Tuning a minibinder against a pectinesterase inhibitor domain

The starting design is a 63-residue minibinder whose two helices lie against a helical face of the target, a pectinesterase inhibitor domain-containing protein from rosids. All structures here are computer models, and the binding effects are predicted from them, not measured.

Target: MSPCPSVSLLLIFFLTSLHAASADGGSTNIIYETCKKCAQEDPNVSYKFCVASLESNPYCHCDNLRGLGLVSIKLLRHNVTRTRSYTEKLLKSKKMDPSVRACLQDCLELYSDVVPTLAEAIRAYKDERYGDANIDLSSVMDASTTCEDGFTEKGTGSPLARRNKDAFRLSALALSIITMLSRSSH

Starting design: MFKLIQEIYNIFKEITKIIRKEIRKIFEETGNEELYKELRKILRELEKRMRELLKELWRRMNR

The predicted pose of the binder on its target:
């Protein structure tokens, strides 16, 4: 009777596809390709998180894998810096369970130590010293899980759970991209 | 080569995880916050030195 709704849906999909391709050019295409490969090769990488993170980034109109890798490290640095500040803010409270306070103090030390480690990772990455960057980023990833594990061991709720998860996922993304770059270098 | 460095890193990570648990246990038994902070500082310095050694090993194995 009416194939018109189906034709209209196809036309809408076609037009929205043309708009997306026109608006996002080369950088959008490389993002989807990179996130697809990372999610296929690394169980710690979520495709949806990868795309959401890289599409919205304020740093780069990237057209290559090296550029996206640097973006992921800069996004991680932003997360770490904000998490450190947030943890400092939480620790100013006088009304806190002593067990939660101890965990937050440990997390503050962990996140404070990774700030200079990330600065070094960025330098190493820009110098194409991917082994150095890998070791640095692995320690950042471990800091996020160590912080969260402290809360789990005490059986308390974690006020940093979302932030630790994001640090872990951004670290995993950066590490996945570095692994792909390391294979190409050798 | 790359796999070897990752395995060494993972062994070190497991060792430091155990040390961190023992440091926390000492704090829980003694209540000595000053000792706790000093032991964590030593552990942080050890972790930093291990990363530098692994980077040097990486560079030598991949030149």
């Amino acid at each position: 009777m009416s194939p018109c709704p189906s034709v209209s849906l196809l036309l809408i999909f076609f037009l929205t596809s043309l708009h997306a391709a026109s608006a996002d050019g080369g950088s959008t295409n490389i993002i989807y390709e990179t996130c697809k490969k990372c999610a296929q090769e690394d169980p710690n990488v979520s495709y949806k998180f990868c795309v959401a993170s890289l599409e919205s980034n304020p740093y780069c109109h990237c057209d290559n894998l090296r550029g996206l890798g640097l973006v992921s490290i800069k996004l991680l640095r932003h997360n770490v810096t904000r998490t450190r500040s947030y943890t400092e803010k939480l620790l100013k409270s006088k009304k806190m369970d002593p067990s939660v306070r101890a965990c937050l103090q440990d997390c503050l030390e962990l996140y404070s130590d990774v700030v200079p480690t990330l600065a070094e990772a960025i330098r190493a990455y820009k110098d194409e010293r991917y082994g150095d960057a890998n070791i640095d980023l692995s320690s950042v990833m471990d800091a996020s899980t160590t912080c969260e594990d402290g809360f789990t061991e005490k059986g308390t709720g974690s006020p940093l759970a979302r932030r630790n998860k994001d640090a872990f996922r951004l670290s995993a993304l950066a590490l996945s991209i570095i692994t792909m770059l390391s294979r190409s270098s050798h | 080569m790359f796999k070897l460095i990752q395995e060494i890193y993972n062994i070190f990570k497991e060792i430091t995880k155990i040390i961190r648990k023992e440091i926390r246990k000492i704090f829980e038994e003694t209540g000595n916050e000053e000792l706790y902070k000093e032991l964590r500082k030593i552990l942080r310095e050890l972790e930093k030195r291990m990363r530098e050694l692994l980077k040097e090993l990486w560079r030598r194995m991949n030149r």

Residues numbered up to 63 below are the binder's, and higher numbers are the target's. On helix 1, F2 rests on N134, Y9 hydrogen-bonds to D142 and the backbone of S138 and S139, and K13 pairs with D142. Helix 2 lines up R40, R44, K55 and R59 with acidic target residues, including D106, E109, D113, D132 and D136. Each round alters the current lead, initially this design.

1. Is R20F + L54Y predicted to outperform the starting design? No, it underperforms. F20 keeps the arginine's contact with T146 and adds D106, though a phenyl ring offers that acid no charged partner. Y54 only grazes I135, as leucine did. Meanwhile Y9 loses its hydrogen bonds to S138 and D142, which may contribute.

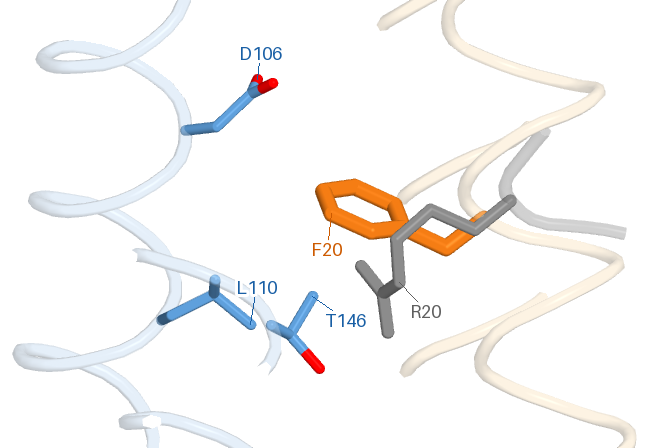
R20F is shown with target D106, L110 and T146, with the old side chain gray, the new one orange and target residues blue. Here and below, any dashes link polar atoms that lie close in one sampled model; the description keeps to bonds found in a majority of the models.

2. Where does E52L + L54H land in the predictions? Far below the starting design. Position 52 makes no lasting target contact either way. H54 sits more firmly on I135, and R51 gains a salt bridge to D136, but Y9 lets go of S138 and its hydrogen bond to D142. The contacts do not clearly account for so large a drop.

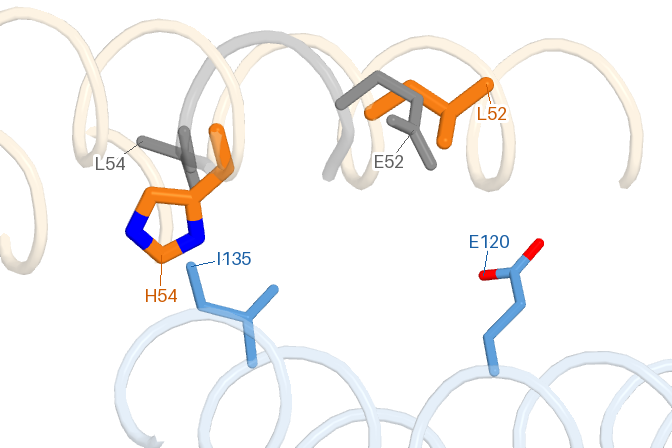
L54H and E52L are shown with target E120 and I135.

3. What is the predicted binding verdict on I5V + F27H? Favorable: stronger binding. On helix 1, the smaller valine settles against I135, which isoleucine only brushed, while position 27 has no steady contact before or after. A snugger hydrophobic fit is plausible, but the two changes are not tested apart. This variant becomes the current lead.

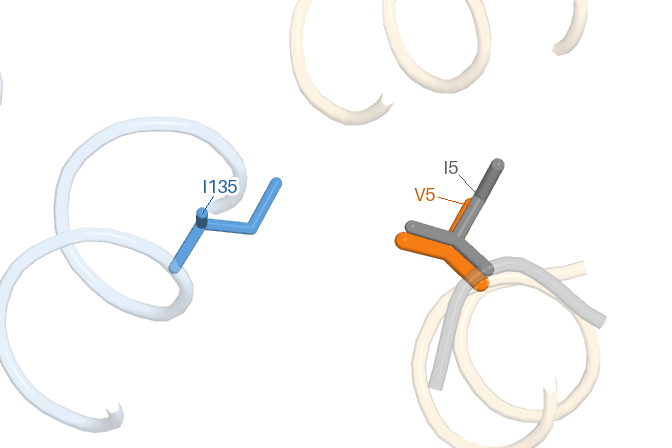
I5V is shown with target I135.

4. Is Y9L + K13E + R51I + L54E expected to beat the current lead? No, it falls far short. L9 touches I135 but gives up tyrosine's contacts with S138, S139 and D142. E13 replaces a salt bridge to D142 with a like charge, a probable source of repulsion. I51 loosens its hold on I135 and S139, and E54 puts an acid against the nonpolar I135.

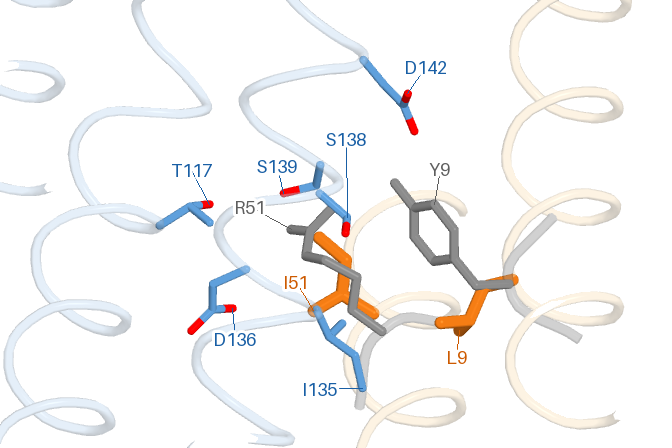
Y9L and R51I are shown with target T117, I135, D136, S138, S139 and D142.

5. Where does the modelling place F2K + K55R? Far below the current lead. K2 loses the ring's packing on N134 and merely skims S182. R55 retains lysine's contacts with D132, I135 and D136 and adds a salt bridge to E120. The lost ring is the likelier culprit, although R51 also slips off S139.

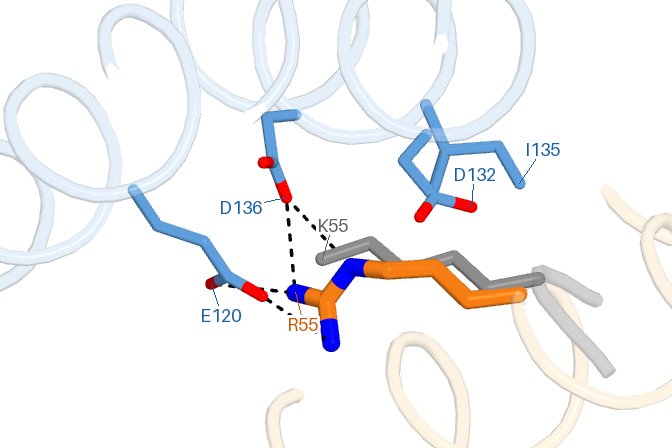
K55R is shown with target E120, D132, I135 and D136.

6. What is the computed verdict on R24F + R51K? Unfavorable: weaker binding. F24 lies against E153 and K154, removing a like charge near K154 but also a salt bridge to E153. K51 stays on I135 and trades contact with S139 for a salt bridge to D136. With gains and losses at both sites, the cause is unclear.

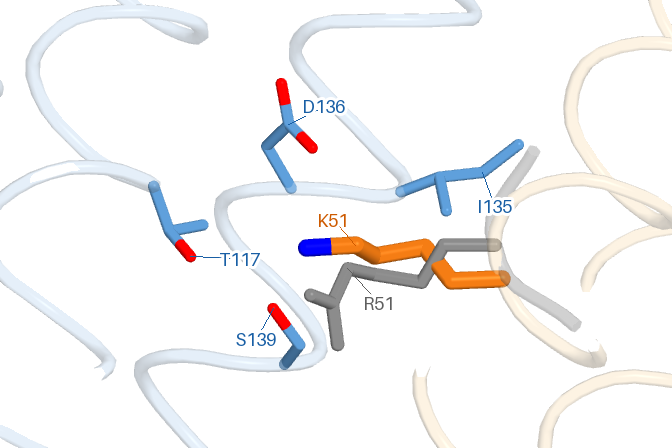
R51K is shown with target T117, I135, D136 and S139.

7. Does F2M + E33Q + L54R + R59K outperform the current lead in the models? No, it does much worse. M2 no longer holds N134, and K59 loses arginine's salt bridge to D132, so both ends of the binder probably loosen. R54 brings a charge against I135, and Y9 gives up its backbone hydrogen bonds to S138 and S139. Position 33 stays off the target.

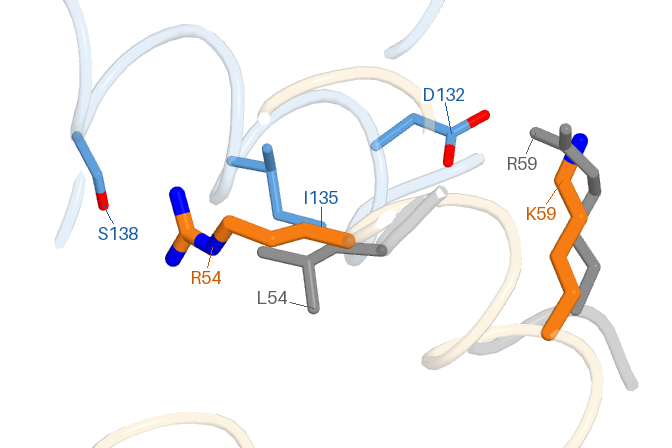
L54R and R59K are shown with target D132, I135 and S138.

8. Where is V5E + R20G + R44Q + K55Y predicted to land? Far below the current lead. E5 leaves I135, and G20, which also tends to weaken a helix, leaves T146. Neutral Q44 and Y55 forfeit the salt bridges to E109, D113 and D136, with Y55 turning to G131 instead. The binder shifts on the target, bringing E47 near the like-charged D142.

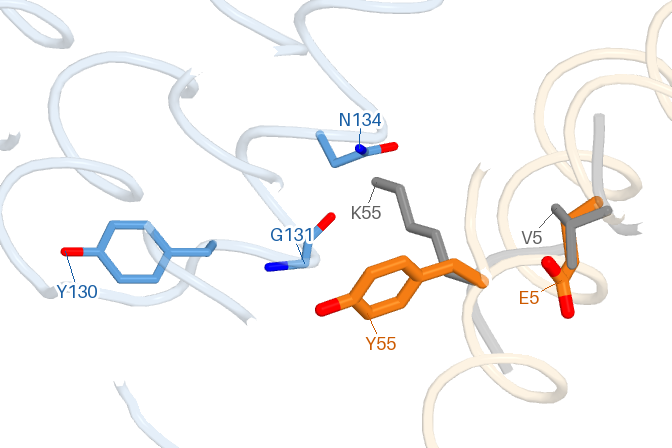
K55Y and V5E are shown with target Y130, G131 and N134, with the old binder laid onto the new pose.

9. What do the predictions say about F2G + K13M + R20K + R59M? Very unfavorable: much weaker binding. Glycine has no side chain to rest on N134, and K20 hardly reaches T146. The methionines are long but uncharged, so the salt bridges to D142 and D132 disappear, though M13 still touches D142. The binder moves, perhaps because several anchors go at once.

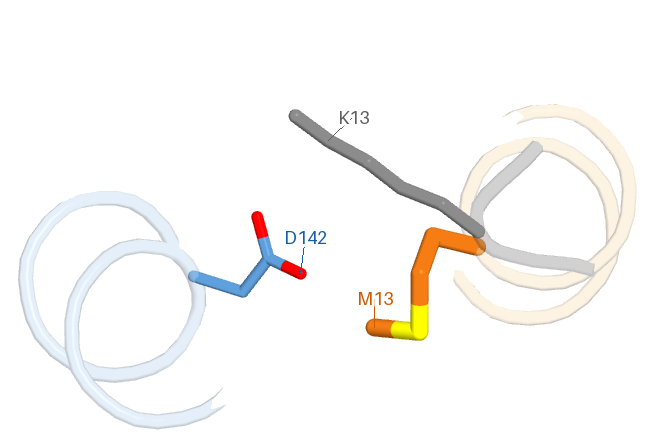
K13M is shown with target D142, with the old binder laid onto the new pose.

10. Is F2Y + R44K + K55V + W58F predicted to surpass the current lead? No, it trails badly. The models settle on no reliable placement, so the new contacts cannot be read. The changes touch the rings on N134 and G131 and the basic residues paired with E109, D113 and D136. Only K55V removes a charge, but that does not prove it responsible.

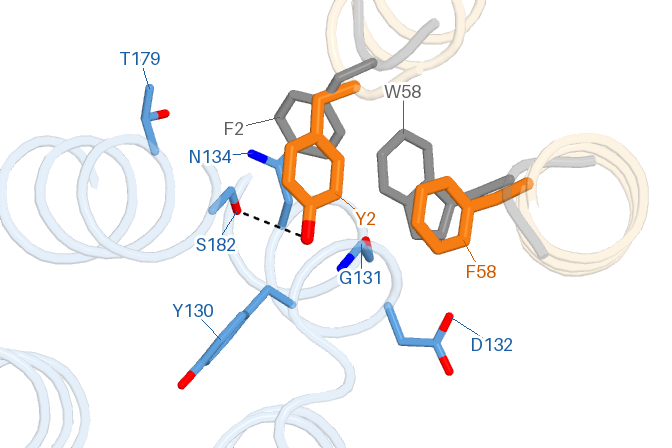
F2Y and W58F are shown with target Y130, G131, D132, N134, T179 and S182.

11. Where does V5F + R24S + R40T + R59K fall in computed binding? Far below the current lead. F5, despite its bulk, loses valine's contact with I135. Short S24 and T40 give up the arginines' salt bridges to E153, D106 and E109 and put almost nothing in their place. K59 again lets the bridge to D132 lapse. L54 tightens on I135, apparently too little to compensate.

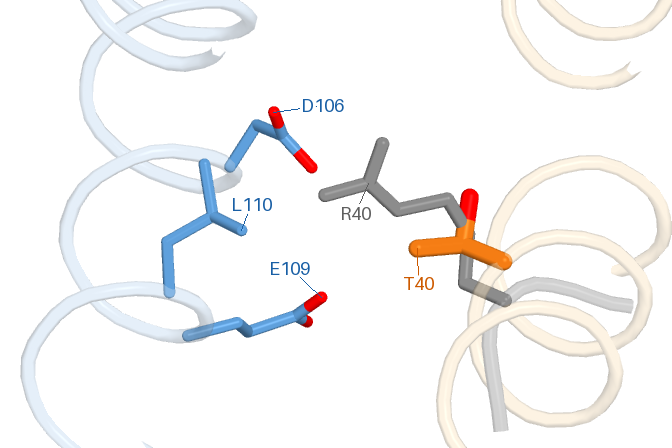
R40T is shown with target D106, E109 and L110.

12. What is the expected verdict on Y9L + R24H + E33Q + L54F? Very unfavorable: much weaker binding. L9 again abandons S138, S139 and D142, suggesting that leucine is too short for this site. H24 exchanges the salt bridge to E153 for a hydrogen bond to D106, F54 presses on I135, and Q33 stays clear of the target.

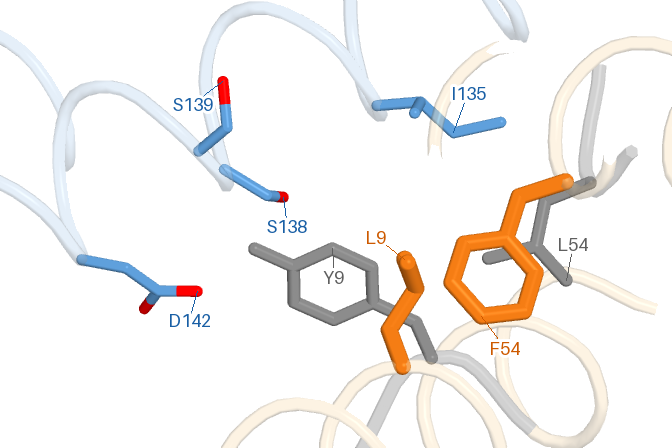
Y9L and L54F are shown with target I135, S138, S139 and D142.

13. Is R20L + R24Y + R40F + E47R predicted to outperform the current lead? Yes, and it takes over as lead. L20 moves from T146 to D149. Y24 hydrogen-bonds to D106 and covers G150, E153 and K154, while F40 lies across D106, E109 and L110. This broader packing may offset the arginines' lost salt bridges. Where E47 made no steady contact, R47 pairs with D142, hydrogen-bonds to S139 and touches L110 and A143. F2 also gains Y130, I178 and T179. Y9 loses its hydrogen bonds, so they appear dispensable here.

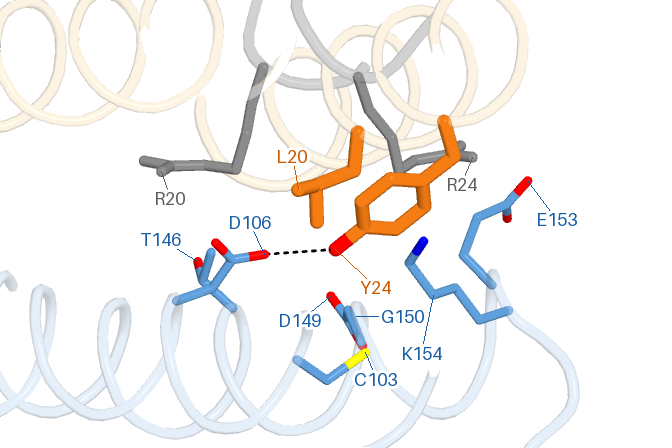
R24Y and R20L are shown with target C103, D106, T146, D149, G150, E153 and K154.

14. Where do the models put Y9F + R47Y + L54R + K55I? Far below the current lead. No dependable binding position emerges. Y47 and I55 lack the charges that paired with D142, E120 and D136, which may explain this. However, the ring on S138, S139 and D142 also loses its hydroxyl, and the leucine on I135 gives way to a charged residue.

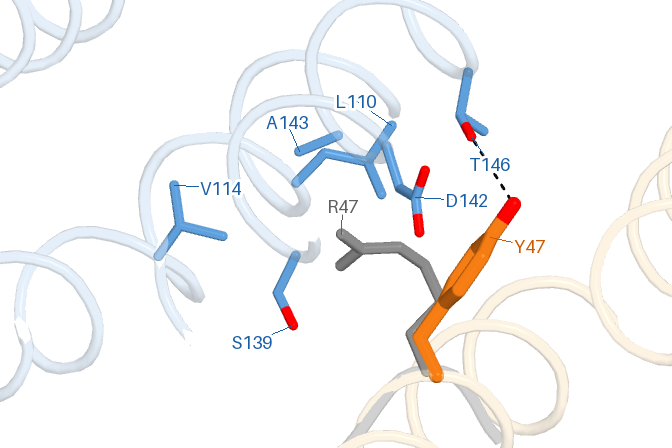
R47Y is shown with target L110, V114, S139, D142, A143 and T146.

15. What is the predicted verdict on Y24F + Y36H + K37R + R51K? Favorable: stronger binding, making this the current lead. F24 drops its hydrogen bond to D106 and nestles against C103, G150 and K154, while H36 preserves tyrosine's bond to D106. R37 engages where lysine did not, pairing with D106 and E109 and bonding to the backbone of A102. K51 keeps the bridges to E120 and D136 and adds a hydrogen bond to T117, and E28 pairs with K154. F24 and K51 also featured in round 6, so their value may depend on their neighbors, or the gain may come from elsewhere, such as R37.

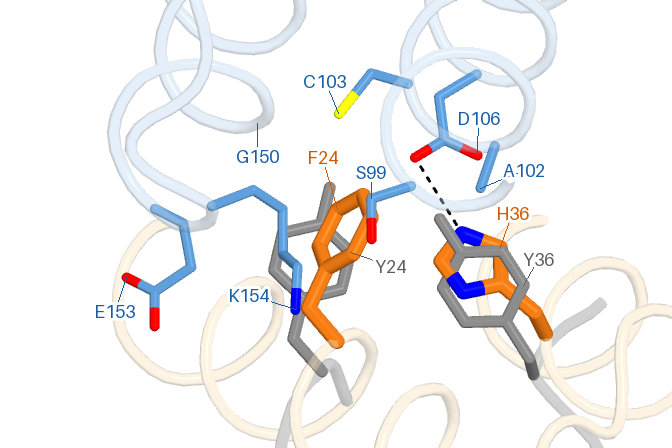
Y24F and Y36H are shown with target S99, A102, C103, D106, G150, E153 and K154.

16. Is E28Y + K51N + L54N + K55W expected to outdo the current lead? No, it is much weaker. Y28 loses the salt bridge to K154, and N54 leaves I135. Both lysines' bridges to E120 and D136 vanish, with N51 turning to S138 and D142 and W55 lying on G131, N134 and I135. The binder shifts and F2 comes off Y130, G131 and N134, possibly because those charge pairs helped position it.

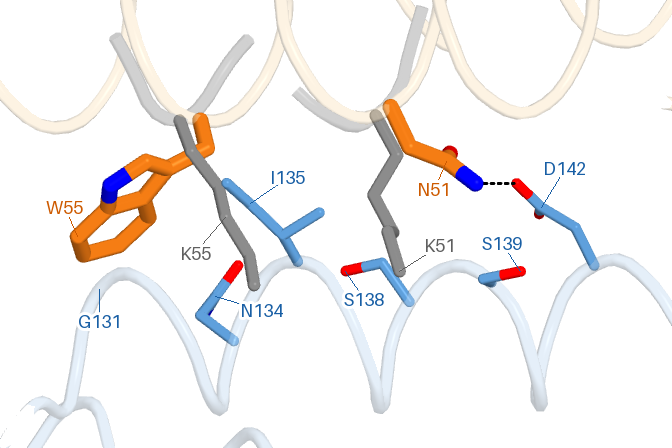
K55W and K51N are shown with target G131, N134, I135, S138, S139 and D142, with the old binder laid onto the new pose.

The best design overall comes from round 15 and also builds on rounds 3 and 13. It carries I5V + R20L + R24F + F27H + Y36H + K37R + R40F + E47R + R51K. Its modelled interface is confident, and its predicted binding is far better than the starting design's.

Final design: MFKLVQEIYNIFKEITKIILKEIFKIHEETGNEELHRELFKILRELRKRMKELLKELWRRMNR

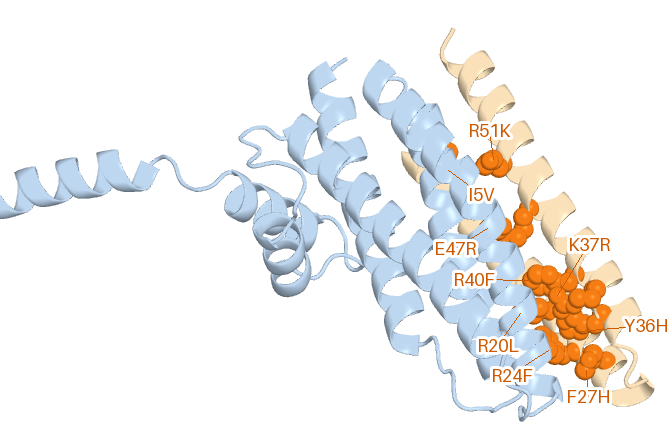
The final complex is shown with the target pale blue, the binder pale orange and side chains that differ from the start as orange spheres.

The predictions favor a binder that meets this acidic face with long, basic side chains: R37 at D106 and E109, R44 at E109 and D113, K13 and R47 at D142, K51 and K55 at E120 and D136, and R59 at D132. Around these, they favor nonpolar packing, with F2 near N134, V5 and L54 on I135, F24 over G150, F40 on L110 and W58 on G131. Y9 supplies a ring against S138 and S139, and H36 a hydrogen bond to D106.

The predictions argue against putting an acid beside D142, stripping the charge from positions 13, 44, 51 or 55, or shortening positions 24 and 40 to small polar residues. Every variant that replaces F2, Y9, L54, K55 or R59 also fares worse. Because the changes always come in groups, these preferences remain inferences about any single position.